The target is the SMODS and SLOG-associating 2TM effector domain-containing protein from the Rhizobium/Agrobacterium group.

Target sequence: MVVSPDENGQQLAIEEYKYVRDMLKTNIDIMEKNESLILLAMAAVYGFLIKDLKFEFGHATLSLIVPFALSLFGYLRYRALDRVIGVHNDYLQGIEARHPVFLGWTQFYRKEKEKKSTETSLRSSRDLFWRSLIGGSGAIFLLANTIPLCKN

Starting minibinder: SEKLKMLLKKLPQIKIFLMLLQMMLEEVEDEADEDGDDDDDDDDKEEIEYLKKFIKIVEDIIEMVEEKIEEEKEKEQ

The two are predicted to dock like this:
Amino acid sequence: MVVSPDENGQQLAIEEYKYVRDMLKTNIDIMEKNESLILLAMAAVYGFLIKDLKFEFGHATLSLIVPFALSLFGYLRYRALDRVIGVHNDYLQGIEARHPVFLGWTQFYRKEKEKKSTETSLRSSRDLFWRSLIGGSGAIFLLANTIPLCKN
Amino acid sequence: SEKLKMLLKKLPQIKIFLMLLQMMLEEVEDEADEDGDDDDDDDDKEEIEYLKKFIKIVEDIIEMVEEKIEEEKEKEQ
């Protein structure tokens, strides 16, 4: 029996590459769902609190921590997912480097990202998204707690 | 006075908010140390600086509230 080590290793690499690509897609989908779910949750909480605006602000202002905490949780989850996606891309690039059957999509994509033309823009947009949620919800909390204190 | 009571009630709530920001900064800083990946260093630095600036603003607000508390105590004497 003669088994080509290159053929067995190449087929294993192809199967592993497909598996990791599927995991990468799944984690990107989860990252996008996280954005939508946090937005929806924050909107629901703010909608509930606006309905109760007839209460004195001092009594309702601790509840304004809830949207802020949601934004922090969502951001931390975003960072964890982004890190995992990076690990997946590192692994894919390693497979591409060891097996010439792969044309090098991950390697090419990362070289294009270094030019700061495509993925850097998208990542900056997502960082801005989370900064805006954290800063916005934080500002709402701080203003609600401080505007009554500034009146004489 | 009613203003003094409000200030004394709000100060701990703002301090809780600061504690959440500080915990967030600590988590982000711990995560950055674990990675050690050169490609992401600038992004981590931007987020750390954002959080530090936010914390400084809240610390300044806490100082202003503490000063106002002392002013109100003097008015009541």

All structures and effects described here were computed, by predicting complexes and comparing their interfaces, rather than measured.

## Candidate 1: M6Y

Following M6Y, the binder was predicted to bind far less tightly. Its Met6 had rested against the target's Pro148 and Leu149, and with tyrosine the complex could not be placed reliably. The rigid, bulky ring probably did not fit there. The starting design remained the reference.

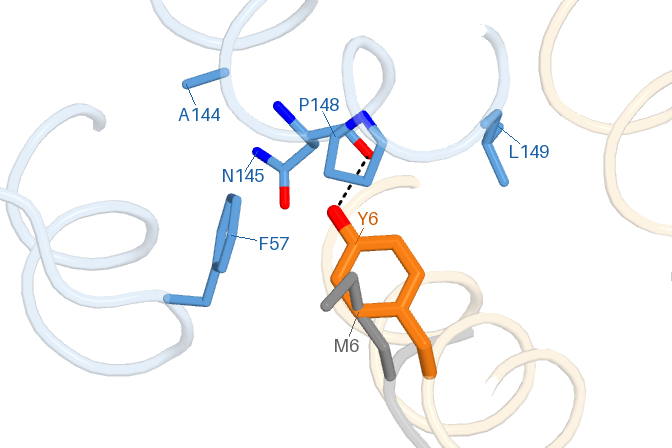
M6Y near target Pro148 and Leu149, with the old side chain gray, the new one orange and target residues blue. In every panel, a dashed line is a polar contact in that particular model; the text follows the consensus of the predictions, so the two can differ.

## Candidate 2: Q13N and E27Q

As a result of Q13N and E27Q, predicted affinity increased. The shorter amide at 13 stayed against target Leu62 but moved its hydrogen bond from Thr61 to Asn145. Gln27 kept its contact with target Leu76, where a neutral group may sit more comfortably than a charge. Either edit could have been responsible, and both entered the reference.

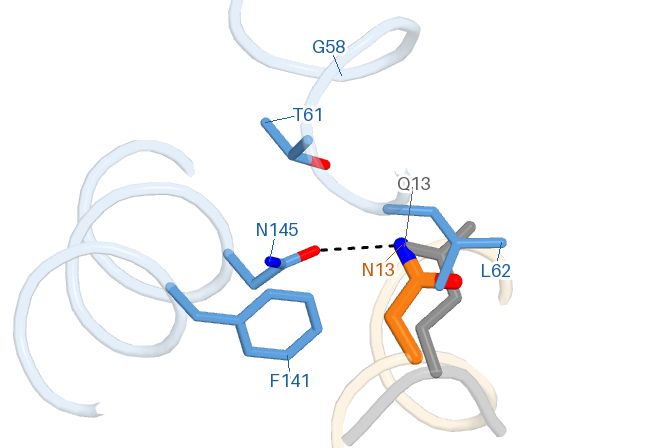
Q13N among target Thr61, Leu62 and Asn145.

## Candidate 3: F17I and Y50M

Introducing F17I and Y50M sharply decreased modelled affinity. Ile17 retained the phenylalanine's contacts with target Ile65, Phe68, Phe141 and Leu142, but no longer reached Gly138. Met50 still touched target Arg131 but, lacking a hydroxyl, lost the hydrogen bonds to the backbone of Arg131 and Gly135. Either loss could have mattered, and neither edit was kept.

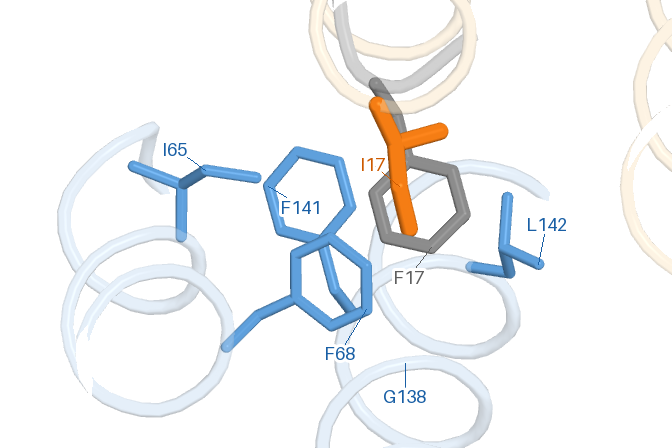
F17I beside target Ile65, Phe68, Gly138, Phe141 and Leu142.

## Candidate 4: E31D and E47K

With E31D and E47K, computed binding was diminished. Asp31 switched its salt bridge from target Arg79 to Arg83. Lys47 paired with target Asp127, but gave up the glutamate's hydrogen bond to Tyr75 and salt bridge to Arg131, and brought a positive charge close to Arg79. That looked a poor trade among so many arginines, and the pair was dropped.

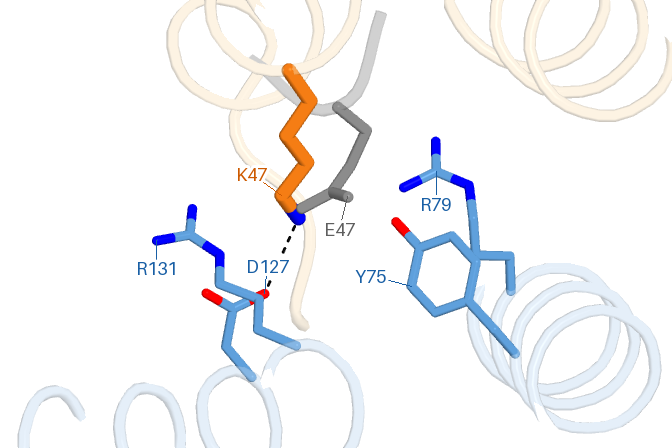
E47K with target Tyr75, Arg79, Asp127 and Arg131.

## Candidate 5: E47D

The E47D variant was predicted to bind better. Asp47 preserved the interactions with target Tyr75 and Arg131, added a salt bridge to Arg79, and no longer crowded Asp127. Shortening the side chain seemed to place the same charge more favorably. This became the reference.

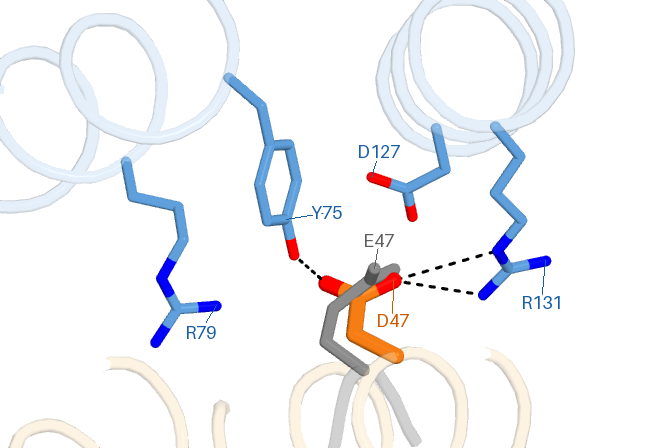
E47D amid target Tyr75, Arg79, Asp127 and Arg131.

## Candidate 6: K10M and Q27M

According to the model, K10M and Q27M likely had little effect on binding. Met10 lost the lysine's hydrogen bond to target Thr61 and lay against Phe57, Thr146, Pro148 and Leu149, while Met27 still touched Leu76. New packing may have offset the lost bond. The reference stayed as it was.

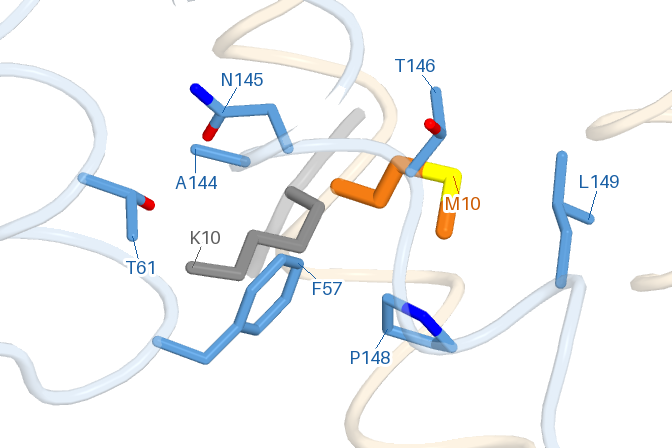
K10M near target Phe57, Thr61, Thr146, Pro148 and Leu149.

## Candidate 7: F54N

After F54N, the binder was expected to bind much less tightly. Phe54 had covered target Ile134 and Gly138, whereas asparagine made no lasting contact. Glycine leaves a hollow on a helix surface, which a broad ring can presumably fill and a small polar group cannot. Phenylalanine was retained.

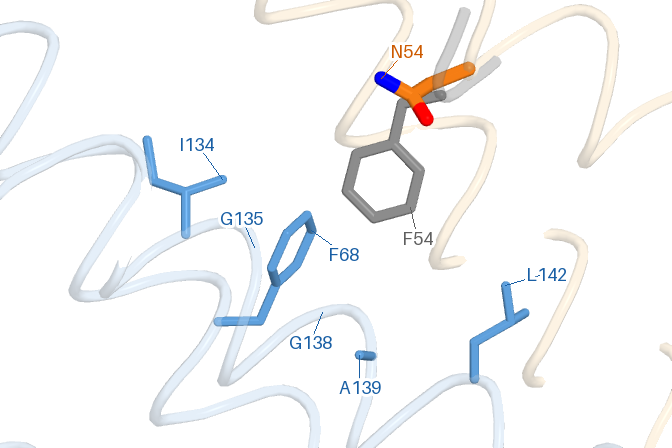
F54N opposite target Ile134 and Gly138.

## Candidate 8: V28Y and E31W

With V28Y and E31W, predicted affinity fell. Residue 28 moved from target Arg79 to Tyr75, and Trp31 lay across Leu76, Arg79 and Arg83 without the glutamate's salt bridges. The binder's Phe17, Leu21 and Met24 also lost contacts, suggesting that the added bulk disturbed the seating of the first helix. Both edits were dropped.

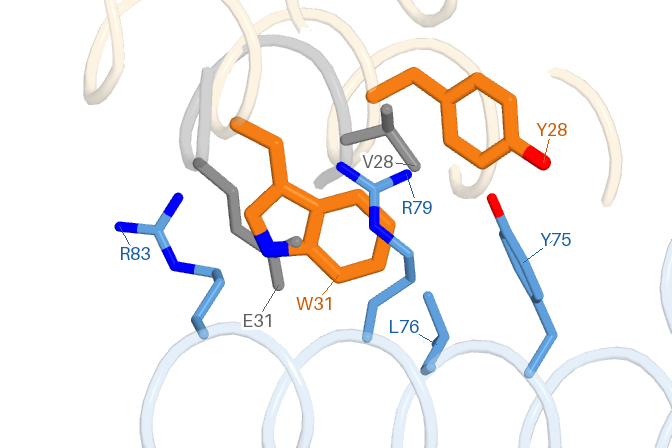
V28Y and E31W beside target Tyr75, Leu76, Arg79 and Arg83.

## Candidate 9: Y50N and F54M

Introducing Y50N and F54M lowered computed affinity. Neither new side chain held onto the target, so the tyrosine's bonds to the backbone of target Arg131 and Gly135 went, along with the phenylalanine's cover of Ile134 and Gly138. Being hydrophobic was apparently not enough at 54, though Asn50 may have shared the blame. The reference was unchanged.

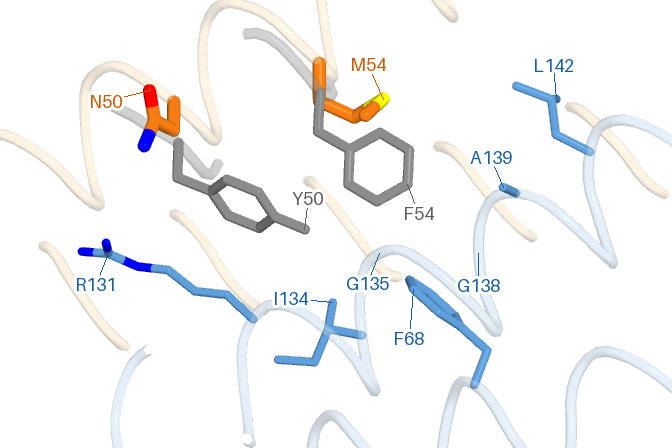
Y50N and F54M facing target Arg131, Ile134, Gly135 and Gly138.

## Candidate 10: D44N and F54L

Modelled binding was weakened by D44N and F54L. Asn44 reduced a salt bridge with target Arg79 to a hydrogen bond. Leu54, like methionine and asparagine before it, found no stable contact, which again pointed to a need for the ring's shape and reach. Neither edit was carried forward.

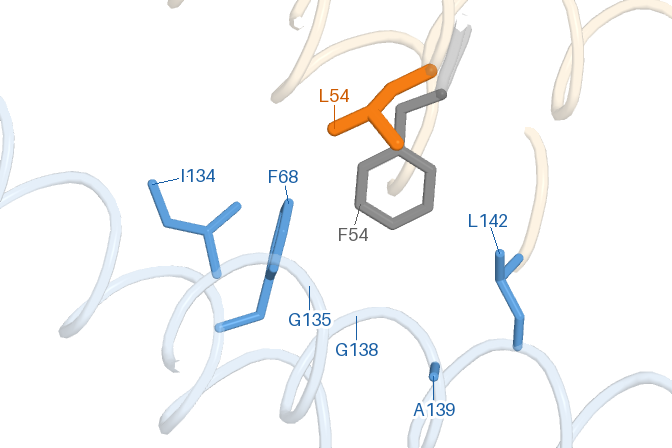
F54L near target Ile134 and Gly138.

## Candidate 11: D43N

The D43N variant was predicted to bind about as well as the reference. Asn43 still touched target Arg123, shedding both the salt bridge to it and the unfavorable approach to Asp127. The attraction and repulsion may have roughly cancelled. Asp43 stayed.

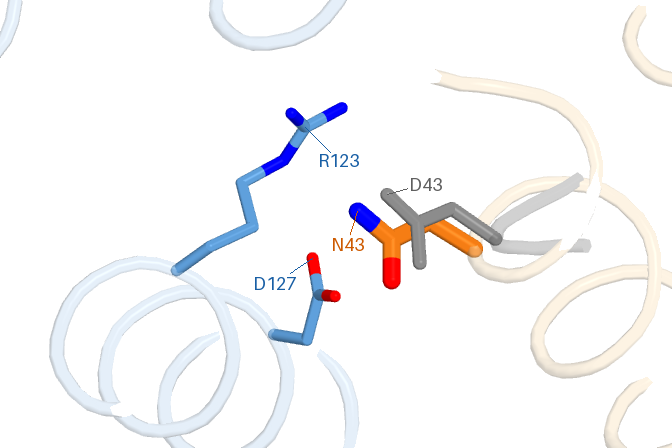
D43N with target Arg123 and Asp127.

## Candidate 12: F17Y and D47G

The model indicated that F17Y and D47G likely diminished binding greatly, and it found no reliable arrangement for the complex. Tyrosine would have put a hydroxyl into the nonpolar patch around target Phe68, Phe141 and Leu142. Glycine removed the side chain that had engaged target Tyr75, Arg79 and Arg131, and could have loosened the binder's helix. The effects were inseparable, and both edits were discarded.

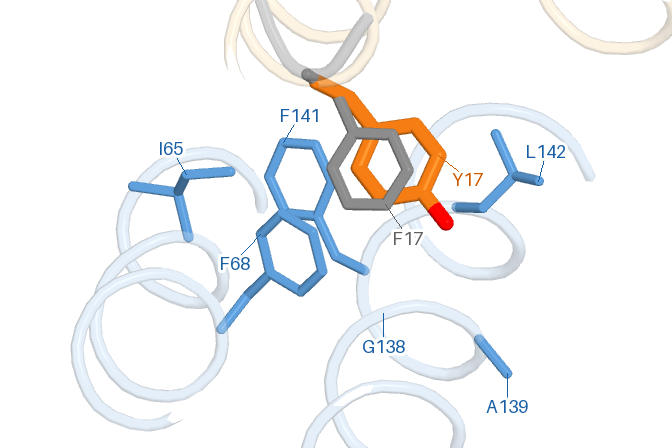
F17Y among target Ile65, Phe68, Phe141 and Leu142.

## Candidate 13: M6L

Following M6L, the binder was expected to bind about as tightly as before. Leucine met target Pro148 and Leu149 just as methionine had. Taken with the tyrosine result, this suggested room for a moderate aliphatic side chain but not a large ring. The reference kept Met6.

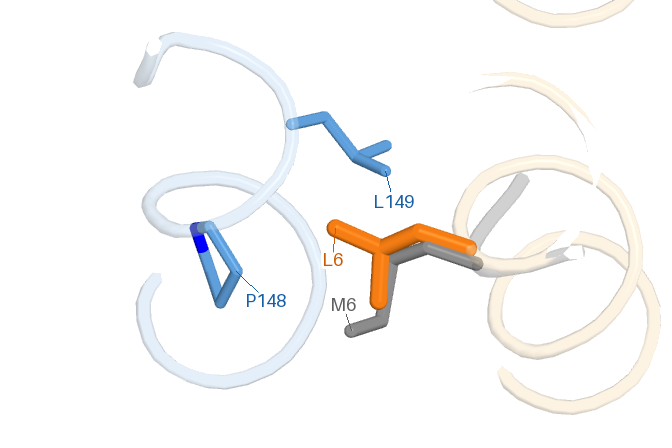
M6L beside target Pro148 and Leu149.

## Candidate 14: K9R and F17D

As a result of K9R and F17D, predicted affinity dropped steeply, leaving no trustworthy binding geometry. Lys9 had only grazed target Gly58, and arginine preserved its charge. The likelier cause was Asp17, which replaced a well-packed ring with a charge that would be costly to bury among the target's hydrophobic residues. Neither was kept.

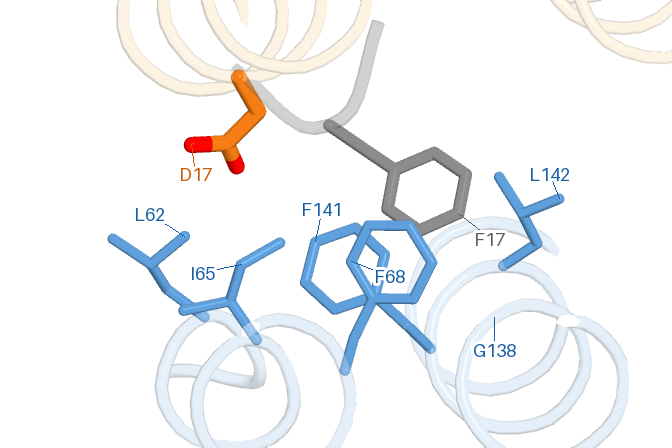
F17D laid onto the earlier design's pose, near target Ile65, Phe68, Phe141 and Leu142.

## Candidate 15: K10H and D47W

Introducing K10H and D47W raised modelled affinity. His10 fitted against target Thr61, Asn145, Pro148 and Leu149, hydrogen bonding to Asn145 instead of Thr61. Trp47 gave up the salt bridges but still hydrogen bonded to target Tyr75 and lay against both Tyr75 and Arg131. An indole can donate a hydrogen bond while offering its face to an arginine, which may have suited this site. The pair became the reference.

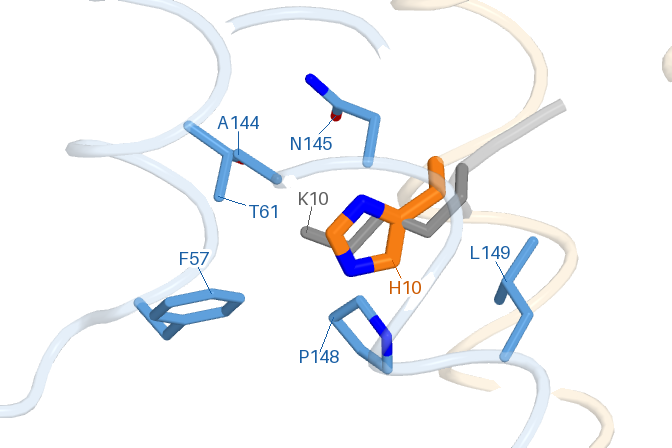
K10H among target Thr61, Asn145, Pro148 and Leu149.

## Candidate 16: D43F and W47D

Computed binding was diminished by D43F and W47D. Phe43 traded a salt bridge with target Arg131 for packing against Arg123, Ser124 and Asp127. Asp47 recovered its salt bridges to target Arg79 and Arg131, but sat close to Asp127 and lacked the indole's contact with Arg131. The recovered charge pairs apparently did not cover the losses, and the reference stood.

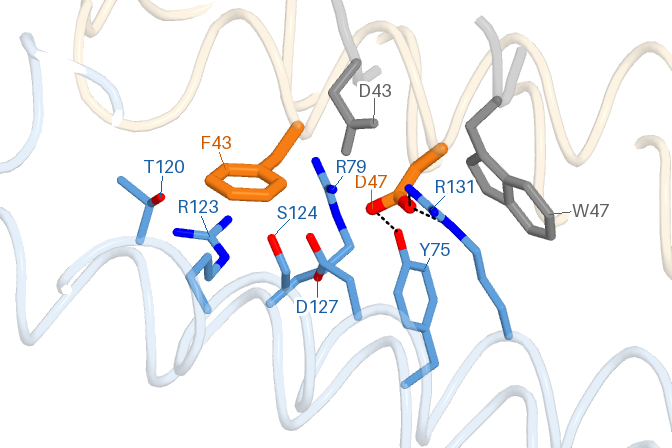
D43F and W47D with target Tyr75, Arg79, Arg123, Asp127 and Arg131.

## Candidate 17: K9E and D43F

The variant with K9E and D43F was predicted to bind about as well as the reference. Glu9 turned a glancing contact into a hydrogen bond with the backbone of target Gly58. Phe43 touched target Ser124 and bonded to Arg131 through its own backbone, in place of the salt bridge. Its tolerance here suggested that losing Trp47 had caused the previous decline, unless Glu9 masked a cost. Neither edit was adopted.

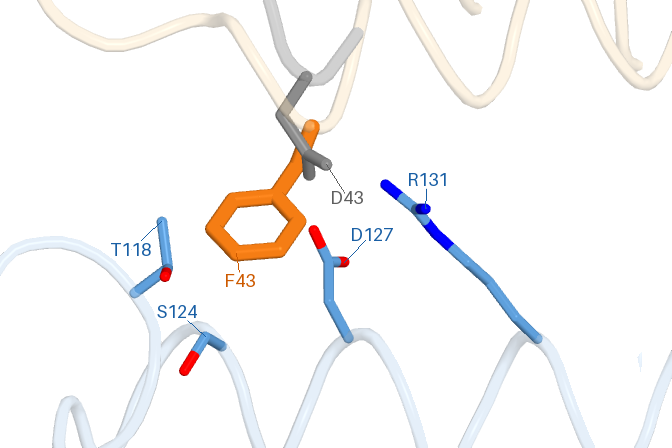
D43F near target Ser124, Asp127 and Arg131.

## Candidate 18: K3N and W47Y

By the model's account, K3N and W47Y likely weakened binding. Asn3 kept the contact with target Asn152 and added a hydrogen bond. Tyr47 still lay against target Tyr75 and Arg131 but lost the hydrogen bond to Tyr75, and the binder's Asp43 lost its salt bridge to Arg131. Position 47 seemed the likelier cause, and both edits were dropped.

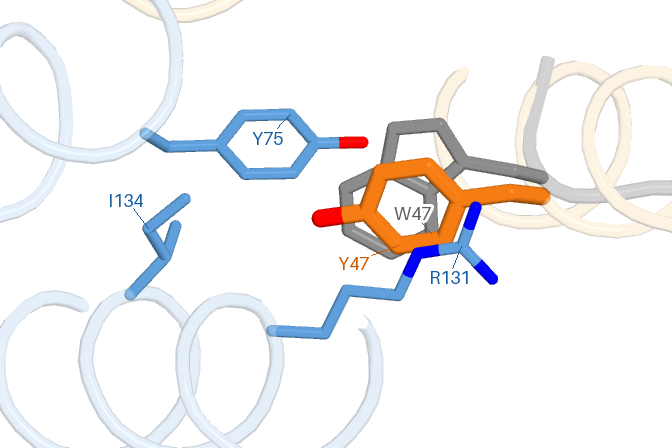
W47Y beside target Tyr75, Arg131 and Ile134.

## What the target wants

Candidate 15 was the best design, carrying K10H, Q13N, E27Q and E47W relative to the start. It was predicted to bind far better than the starting binder, with a confidently modelled interface.

Final sequence: SEKLKMLLKHLPNIKIFLMLLQMMLEQVEDEADEDGDDDDDDDDKEWIEYLKKFIKIVEDIIEMVEEKIEEEKEKEQ

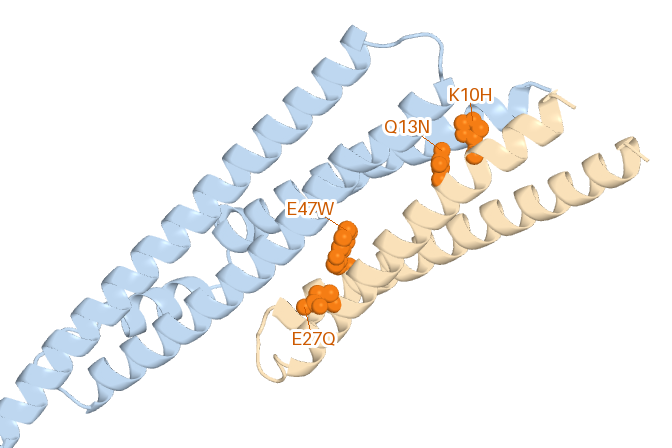
The whole final complex, with the target pale blue, the binder pale orange and side chains that differ from the start as orange spheres.

The predictions favored a hydrophobic center built on binder Phe17 and Phe54, facing the target's Phe68, Gly138, Phe141 and Leu142 region. Every candidate that replaced either ring fared worse, although only F54N was tested alone. Toward one end, they favored methionine or leucine at 6 against target Pro148, and designs with His10 and Asn13 hydrogen bonding to target Asn145.

At the arginine-rich end, they favored keeping the binder's Glu31 and Asp44 paired with target Arg79. The preferred designs had a residue at 47 that both bonded to target Tyr75 and engaged Arg131, with aspartate ahead of glutamate and tryptophan probably ahead of both. Binder positions 9, 27 and 43 appeared more forgiving. The predictions argued against tyrosine at 6 and asparagine at 54 and, less directly, against polar groups at 17, lysine or glycine at 47, large rings at both 28 and 31, and giving up Tyr50.